# An Antibody Fv Against a DUF6314 Protein

The target is a DUF6314 domain-containing protein from the Alteromonas/Salinimonas group: MPGLKDFAGAWRLNRTIVQRNGETFVFEGAANFTWHEQRLKYKEVGLVMAPNGKKLPAERTYFWQAGSGGQIDVLFDDNRYFHSFSSLVPHAEHLCGKDDYKVDYVFRRWPIWESEWQVTGPRKDYAMRSRYEPD

The starting antibody Fv is: VH: EVQLVQSGAEVKKPGESLRISCKGSGYTSRYYMDTWVRQMPGKGLEWMGRIFPEFSDTNYSPSFQGHVTISADKSISTAYLQWSSLKASDTAMYYCARIDDRRRRAAYYWGQGTLVTVSS VL: DIQMTQSPSSLSASVGDRVTITCRASQSIDYDLNWYQQKPGKAPKLLIYAASDLQSGVPSRFSGSGSGTDFTLTISSLQPEDFATYYCQQDLYSRSYTFGQGTKVEIK

Here is the predicted structure of the unmutated complex.
């Protein structure tokens, strides 16, 4: 069962993003968790392939840190709260304005792990599955 | 449940320094923002600035940047508003309010206010 | 720097009247708009957050609507205890928390 420290380092990252209309985007890249004091800076960098085959660079930053009760707290890069999870409760829900973000983490094949997102809102309706493998 | 208790009313002269406080109790979440709001006599509410105590991350309204200092001590759940040199125009009611960042709610918890009177 | 403009600055109404207060942002703030009520000598009280979500314990006669730049607070049937000043406030991305100038509601 992974704790915060077990995520540190480099990961190969593959992601599929499926819109409500069936359009599929594919992301291929890397994720790095780097220590900054007592928290991990998560940075992913890669290319998103649109359904038409066009590739666009993409990146995303979060902070992961120890929360209460053995949880991991995930924050946006401006330190605003996103969600918390643990290996015992590997799911969360976050409401951001009118957008609903639901996540499930899968650790049963550690050190290979996944996140599965469902995002719904006035202008958003997609599912996203990310697979992380040690680099 | 969070309760915010502000320090007592102040009567000061122009040029004096002052620090007022806002102490929270009953709240256990580490992800909160404290904001300060000025209300001059007979006037509306003016946002002054806010702090994320967990990160010591402070942002000021342009109207108050450089005029006041906002700080916090998260170990005692307390935010501070400070002037190095008060002016008569600083006479106002000052409120603190707390925002729970985990729920993204507006400022639900308010202090009772601190009246600051600056006169010669 | 986001400016918030309320209209009207004041109004007089009778008990039972429908009251509408508008608020306009100088740029889009999506749904990041809150409404507060303030009575003389008291701290403000949150009524509506996220443009339309009613805060717990607030009577259902209060409602909010709008998105982007134009927002409305409605009191469907004004009560004597609703005599107060009302403020809109933007909180876009937690960067600033600018208030409108306020709307004083007086019972006729």
């Amino acid at each position: 069962m992974p704790g915060l420290k077990d995520f540190a380092g480099a990961w190969r990252l593959n992601r599929t993003i499926v819109q409500r209309n069936g359009e599929t985007f594919v992301f291929e890249g890397a994720a790095n968790f780097t220590w900054h004091e007592q928290r991990l800076k998560y940075k992913e960098v890669g290319l998103v392939m649109a359904p038409n085959g066009k590739k666009l660079p993409a990146e995303r930053t979060y902070f992961w840190q120890a929360g209460s009760g053995g949880q991991i707290d995930v924050l946006f890069d401006d330190n605003r709260y996103f969600h918390s999870f643990s290996s015992l409760v590997p799911h969360a829900e976050h409401l951001c304005g009118k957008d609903d973000y639901k996540v499930d983490y899968v650790f049963r094949r550690w050190p290979i792990w996944e996140s599965e997102w469902q995002v719904t809102g006035p202008r958003k309706d997609y599912a996203m599955r990310s697979r992380y493998e040690p680099d | 449940e969070v309760q915010l208790v502000q320090s007592g009313a102040e009567v000061k002269k122009p040029g004096e320094s002052l620090r007022i406080s806002c102490k929270g109790s009953g709240y256990t979440s580490r992800y909160y923002m404290d904001t300060w709001v000025r209300q001059m006599p007979g006037k509306g509410l003016e946002w002054m600035g806010r702090i994320f105590p967990e990160f010591s991350d402070t942002n000021y309204s342009p109207s108050f940047q450089g005029h006041v200092t906002i700080s916090a001590d998260k170990s005692i759940s307390t935010a501070y508003l400070q002037w190095s040199s008060l002016k008569a125009s600083d006479t106002a009611m000052y409120y603190c309010a707390r925002i729970d960042d985990r729920r993204r709610r507006a400022a639900y918890y308010w202090g009772q206010g601190t009246l600051v009177t600056v006169s010669s | 720097d986001i400016q918030m403009t309320q209209s009207p600055s004041s109004l007089s109404a009778s008990v039972g009247d429908r009251v509408t207060i508008t608020c306009r942002a100088s740029q889009s703030i999506d749904y990041d708009l809150n409404w507060y009520q303030q009575k003389p000598g008291k701290a403000p009280k949150l009524l509506i957050y996220a443009a339309s979500d009613l805060q717990s314990g607030v009577p259902s006669r209060f409602s909010g609507s709008g998105s982007g730049t134009d927002f409305t607070l409605t009191i469907s049937s004004l009560q004597p205890e609703d005599f107060a000043t009302y403020y809109c406030q933007q909180d876009l991305y937690s960067r600033s928390y600018t208030f409108g100038q306020g709307t004083k509601v007086e019972i006729k």

The site includes strand residues Arg39, Gln65, Asp73 and Leu75, a loop spanning Asp77 to Tyr81, and the basic loop residues Lys98 and Arg123. Antibody residues are marked HC (heavy chain) or LC (light chain), and unmarked residues belong to the target. Numbering is sequential along each chain. All structures and binding changes described here are computed, not measured.

## Trial 1: HC Y31F, LC S52N

With HC Y31F and LC S52N, computed binding goes down sharply. In the starting design, HC Tyr31 hydrogen-bonds to Gln65 and Asp73 and rests against Asp73, Leu75 and Tyr81, while LC Ser52 hydrogen-bonds to Lys98. Phenylalanine keeps the ring but lacks the hydroxyl, a plausible cost. However, the variant has no reliable modelled pose, and either mutation could be responsible.

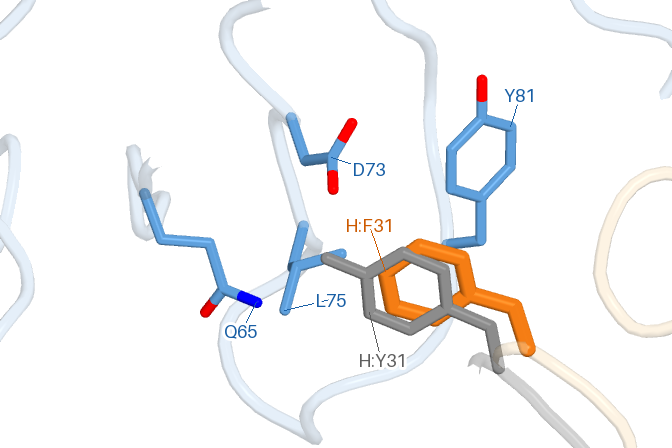
HC Y31F is shown with the old side chain gray, the new one orange, and target Gln65, Asp73, Leu75 and Tyr81 blue. Dashes in these pictures mark polar contacts in a single prediction; the description keeps to bonds found in a majority of the models.

## Trial 2: HC R102K

HC R102K sends computed binding up, and the variant becomes the current lead. The arginine both packs against Tyr81 and hydrogen-bonds to it. Lysine keeps the packing and the positive charge without the bond. That bond therefore seems dispensable, although the contacts do not explain the gain.

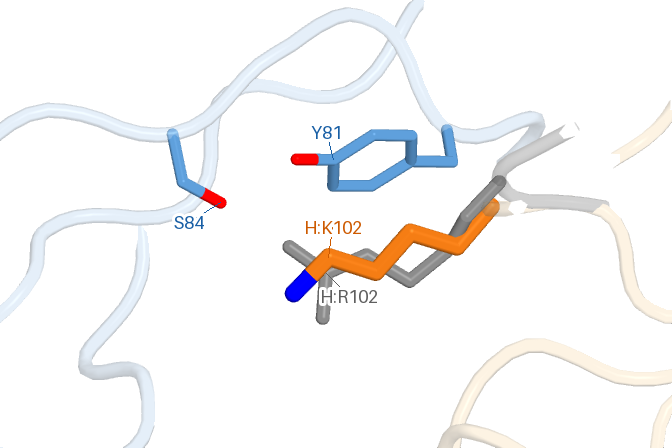
HC R102K appears with target Tyr81 and Ser84.

## Trial 3: HC K102T, LC Y93I, LC S94V

Combining HC K102T, LC Y93I and LC S94V takes computed binding far down. In the current lead, HC Lys102 lies against Tyr81, LC Tyr93 grazes Arg80, and LC Ser94 has no lasting contact. All three replacements are beta-branched and might restrict the loops, but the variant cannot be placed reliably enough to tell.

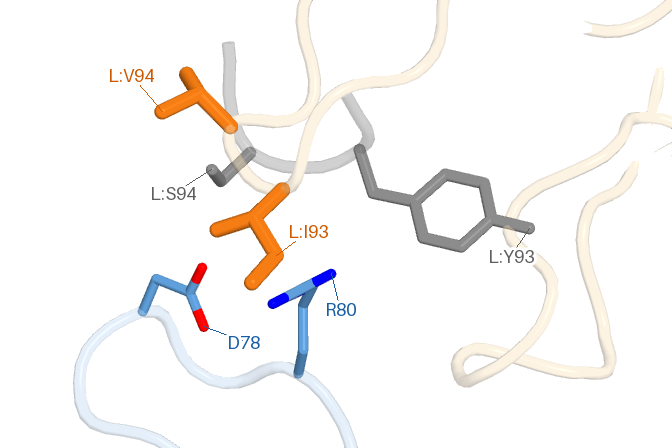
LC S94V and LC Y93I are overlaid on the earlier pose, with target Asp78 and Arg80.

## Trial 4: HC F52Y, HC D101Y, LC Y31F

After HC F52Y, HC D101Y and LC Y31F, computed binding goes down steeply. HC Tyr101 still meets Arg80 but loses the aspartate's packing against Tyr81 and its hydrogen bond to that residue's backbone. HC Tyr52 only brushes the loop where the phenylalanine leaned on Asn79. LC Phe31 keeps Lys98 and adds Pro122, and HC Tyr31 and HC Phe55 gain packing too. The added contact apparently cannot offset a looser hold on the Asn79 to Tyr81 stretch.

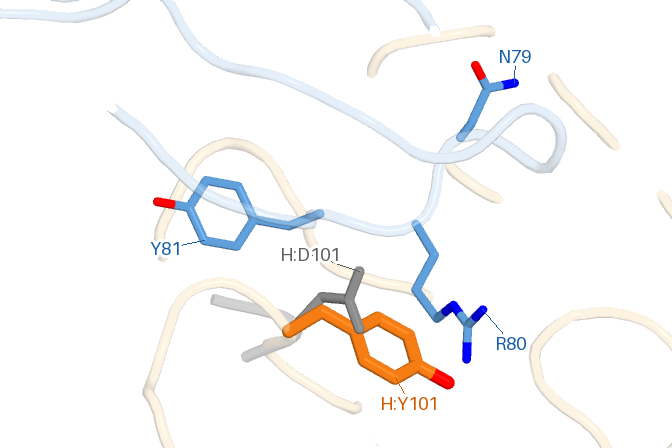
HC D101Y is drawn with target Asn79, Arg80 and Tyr81.

## Trial 5: HC R30H, HC Y31F, LC D30P

HC R30H, HC Y31F and LC D30P drive computed binding far down. In the current lead, HC Arg30 bonds to the Ala66 backbone and forms a salt bridge with Asp73, roles that a shorter, mostly neutral histidine is unlikely to fill. The HC Tyr31 hydroxyl also disappears, while proline replaces an aspartate that just reaches Arg123. Without a dependable pose, the cause remains open.

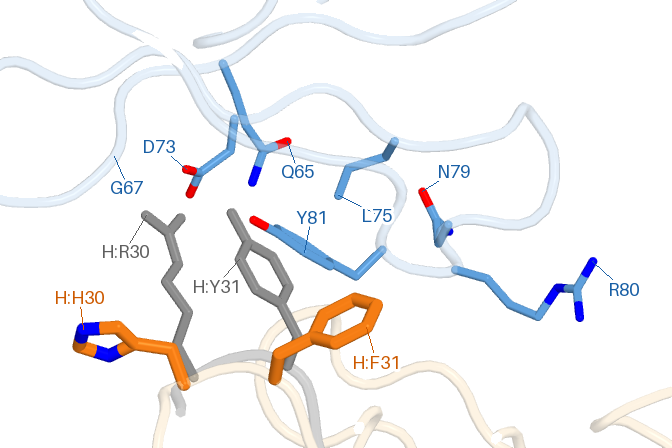
HC Y31F and HC R30H are overlaid on the earlier pose, with target residues including Gln65, Gly67 and Asp73.

## Trial 6: HC Y31Q, LC S52F, LC D53Y

With HC Y31Q, LC S52F and LC D53Y, computed binding goes down by a wide margin. The current lead holds Lys98 through a hydrogen bond from LC Ser52 and a salt bridge from LC Asp53. The aromatic replacements add bulk and remove a negative charge there, while glutamine removes the HC Tyr31 ring. Either patch could suffer, and no trustworthy pose emerges.

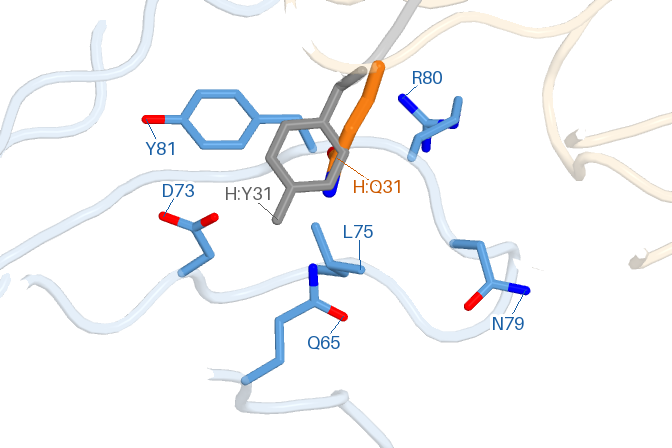
HC Y31Q appears with target residues including Gln65, Asp73, Leu75 and Tyr81.

## Trial 7: HC Y31A, HC F52Y, HC F55Y

HC Y31A, HC F52Y and HC F55Y together bring computed binding sharply down. Alanine can supply neither the side-chain bonds nor the broad surface of HC Tyr31. HC Phe52, against Asn79, and HC Phe55, against Leu75 and Asn79, each acquire a hydroxyl that could be costly to bury. The variant's placement is uncertain, and these effects cannot be separated.

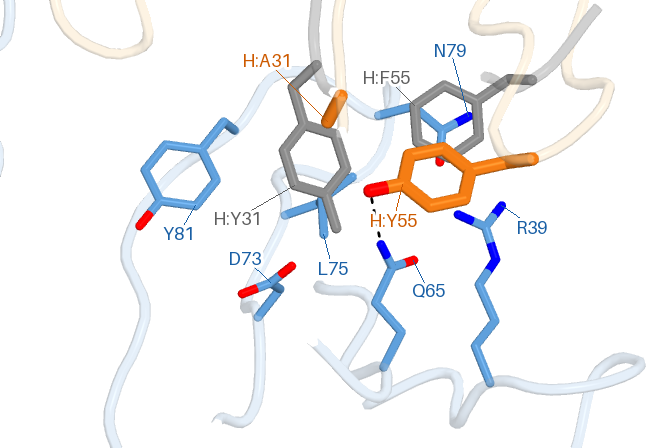
HC F55Y and HC Y31A are shown with target residues including Arg39, Asp73, Leu75 and Asn79.

## Trial 8: HC K102Q, HC R104Y, LC A50Q

Under HC K102Q, HC R104Y and LC A50Q, computed binding goes far down. In the current lead, HC Lys102 contacts Tyr81, and HC Arg104 touches His94 while lying near the like-charged Arg80. The LC Ala50 backbone bonds to Lys98, an approach that a larger side chain might obstruct. Any relief of charge repulsion seems outweighed, though there is no credible pose to show how.

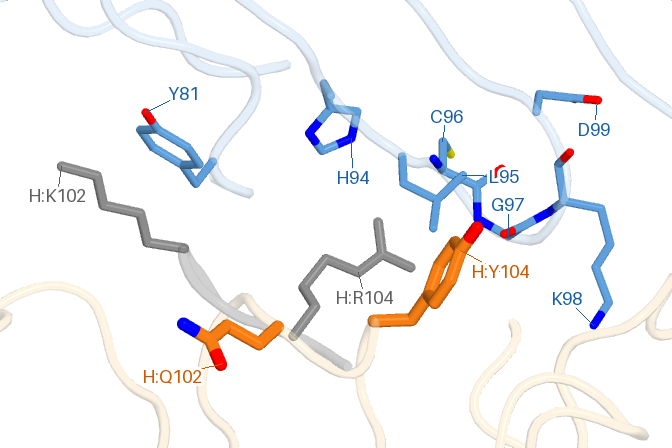
HC R104Y and HC K102Q are overlaid on the earlier pose, with target residues including Tyr81, His94 and Lys98.

## Trial 9: HC R30Y, HC Y31R, HC R104G

HC R30Y, HC Y31R and HC R104G push computed binding steeply down. The first two exchange the neighboring arginine and tyrosine that both engage Asp73, and glycine removes the side chain touching His94. The Asp73 patch may need these groups in their original order, but the third mutation and an unresolved pose leave that uncertain.

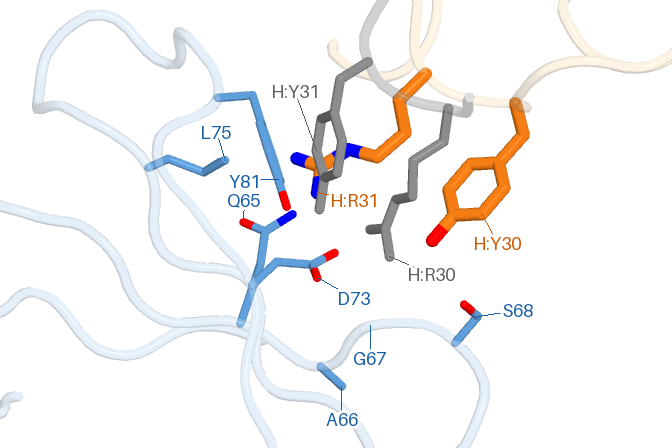
HC Y31R and HC R30Y are overlaid on the earlier pose, with target residues including Gln65, Ala66 and Asp73.

## Trial 10: HC Y31N

With HC Y31N alone, computed binding goes down sharply, and no convincing pose remains. Here the loss belongs to one position. Asparagine can form hydrogen bonds, but it is probably too short to reach Gln65 and Asp73 while covering Leu75 and Tyr81. Tyrosine offers both a polar tip and a flat packing face.

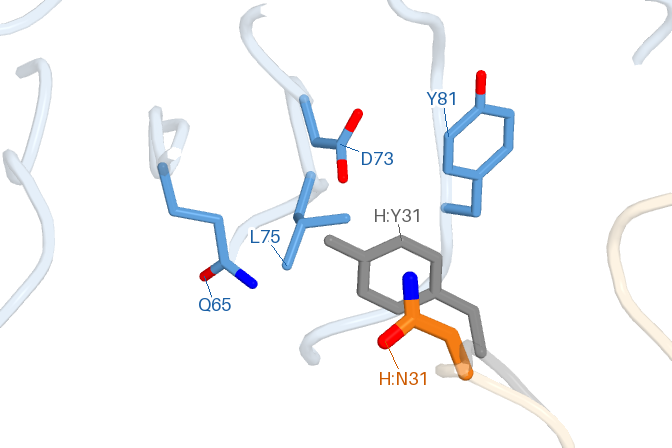
HC Y31N is overlaid on the earlier pose, with target Gln65, Asp73, Leu75 and Tyr81.

## Trial 11: HC A106G, LC Y93Q

Pairing HC A106G with LC Y93Q moves computed binding up, and both join HC R102K in the current lead. Neither alanine nor glycine at HC 106 steadily contacts the target, and LC Gln93 skims Arg80 as the tyrosine did. HC Phe52 even loses its packing against Asn79. The contacts do not account for the improvement.

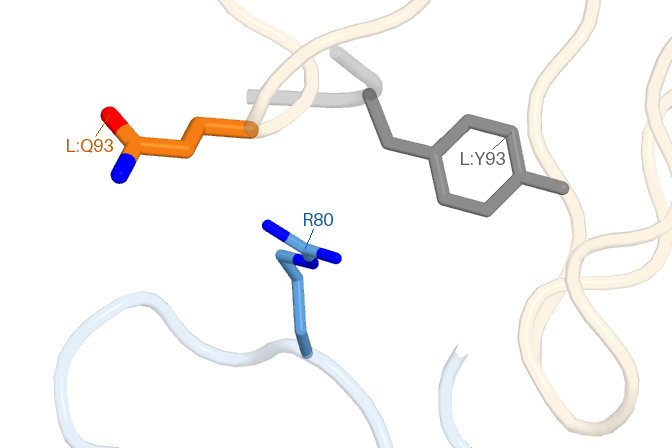
LC Y93Q is shown with target Arg80, the old binder overlaid on the new pose.

## Trial 12: HC D101N, HC K102T

HC D101N with HC K102T takes computed binding a long way down. HC Thr102 preserves the packing against Tyr81, and HC Asn101 stays against Arg80. However, the hydrogen bond from HC 101 shifts from the backbone of Tyr81 to that of Asn79. As in trial 4, losing the Tyr81 bond may outweigh new packing, here HC Phe52 against Asn79 and HC Phe55 against Arg39, but neither mutation is tested alone.

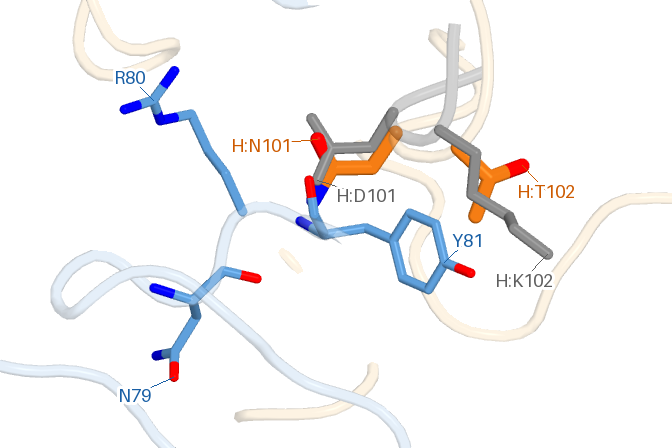
HC D101N and HC K102T appear with target Asn79, Arg80 and Tyr81.

## Trial 13: HC D101T, LC S52D, LC S94A

With HC D101T, LC S52D and LC S94A, computed binding goes up, and all three enter the current lead. HC Thr101 retains both the Arg80 packing and the Tyr81 backbone bond, suggesting that this bond matters more than a negative charge. LC Asp52 turns a hydrogen bond with Lys98 into a salt bridge, beside that of LC Asp53.

Where the serine only grazed Arg80, LC Ala94 nestles against Asp78 and Arg80 and bonds to Asp78 through its own backbone. HC Phe52 and HC Phe55 also gain packing. Any of the three mutations may contribute.

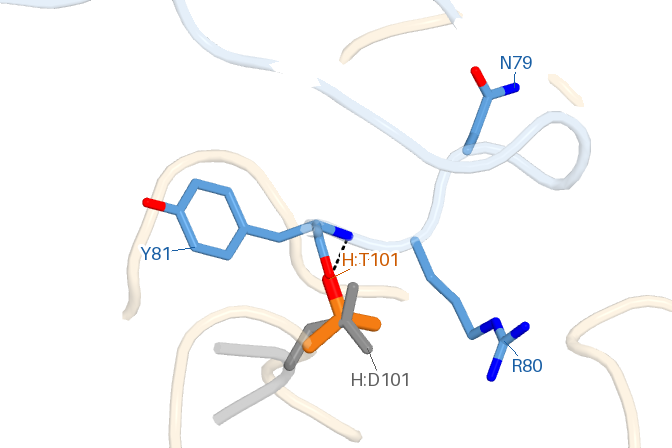
HC D101T is drawn with target Asn79, Arg80 and Tyr81.

## Trial 14: LC Y97W

LC Y97W brings computed binding down. Neither ring makes persistent contact with the target, so the effect is presumably indirect. The bulkier tryptophan may shift nearby loops: the LC Leu92 backbone gains a bond to Arg80, but HC Arg104 also comes close to that residue's positive charge.

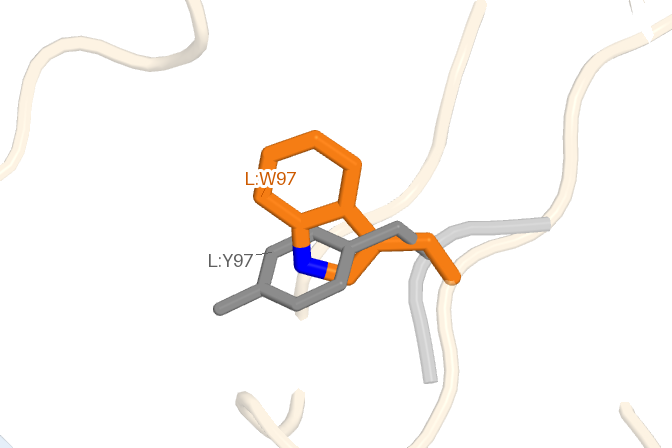
LC Y97W is shown with no target residue near enough to draw.

## Trial 15: HC F55N, LC Y97W

When HC F55N accompanies LC Y97W, computed binding goes down relative to the current lead. HC Phe55 spreads across Arg39, Gln65, Leu75 and Asn79, whereas asparagine only hydrogen-bonds to Asn79. HC Arg104 again approaches Arg80, now packing against it. Because LC Y97W is unfavorable alone, the cost of losing the phenyl ring is unclear.

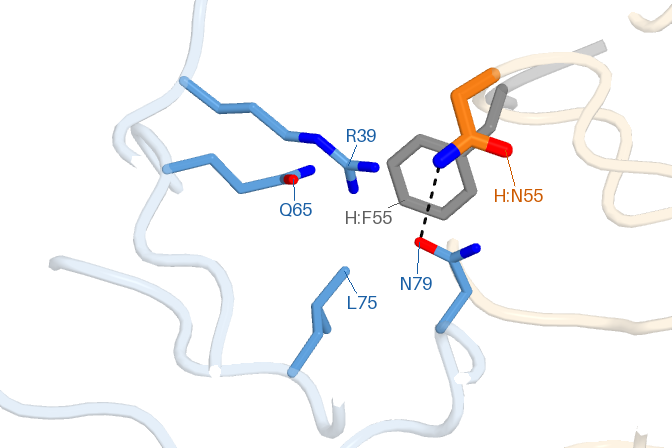
HC F55N appears with target Arg39, Gln65, Leu75 and Asn79.

## What the Predictions Favor

The best design overall comes from trial 13: VH: EVQLVQSGAEVKKPGESLRISCKGSGYTSRYYMDTWVRQMPGKGLEWMGRIFPEFSDTNYSPSFQGHVTISADKSISTAYLQWSSLKASDTAMYYCARIDTKRRRGAYYWGQGTLVTVSS VL: DIQMTQSPSSLSASVGDRVTITCRASQSIDYDLNWYQQKPGKAPKLLIYAADDLQSGVPSRFSGSGSGTDFTLTISSLQPEDFATYYCQQDLQARSYTFGQGTKVEIK

It carries HC D101T, HC R102K, HC A106G, LC S52D, LC Y93Q and LC S94A, and its computed binding is far above that of the start.

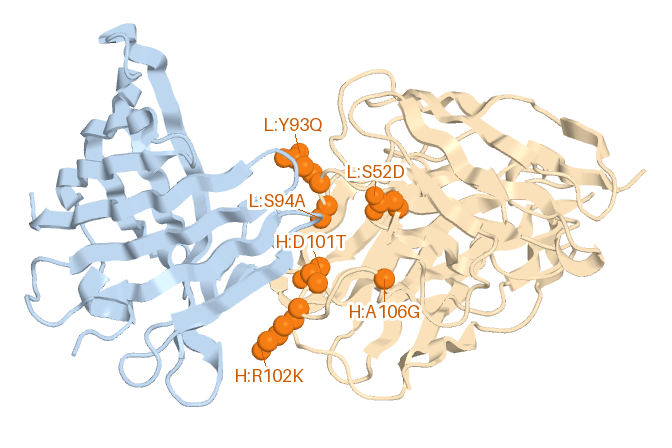
The final complex shows the target pale blue, the binder pale orange, and side chains changed from the start as orange spheres.

The predictions most clearly favor tyrosine at HC 31, bonding to Gln65 and Asp73 while covering Leu75 and Tyr81. Every variant replacing it fares much worse, although only asparagine is tested alone. Nearby, the best model pairs HC Arg30 with Asp73 and lays HC Phe55 across Leu75 and its neighbors.

Along the Asp77 to Tyr81 loop, the favored arrangement has a compact polar residue at HC 101 that bonds to the Tyr81 backbone, lysine rather than arginine at HC 102, a small residue at LC 94, and LC Arg95 opposite Asp77. Lys98 is met by acidic side chains at LC 52 and LC 53.

The predictions discourage tryptophan at LC 97 and, less certainly because the mutations come in groups, tyrosine or asparagine at HC 101 and aromatic residues at LC 52 and LC 53. Overall, they favor keeping well-placed polar bonds over trading them for extra packing.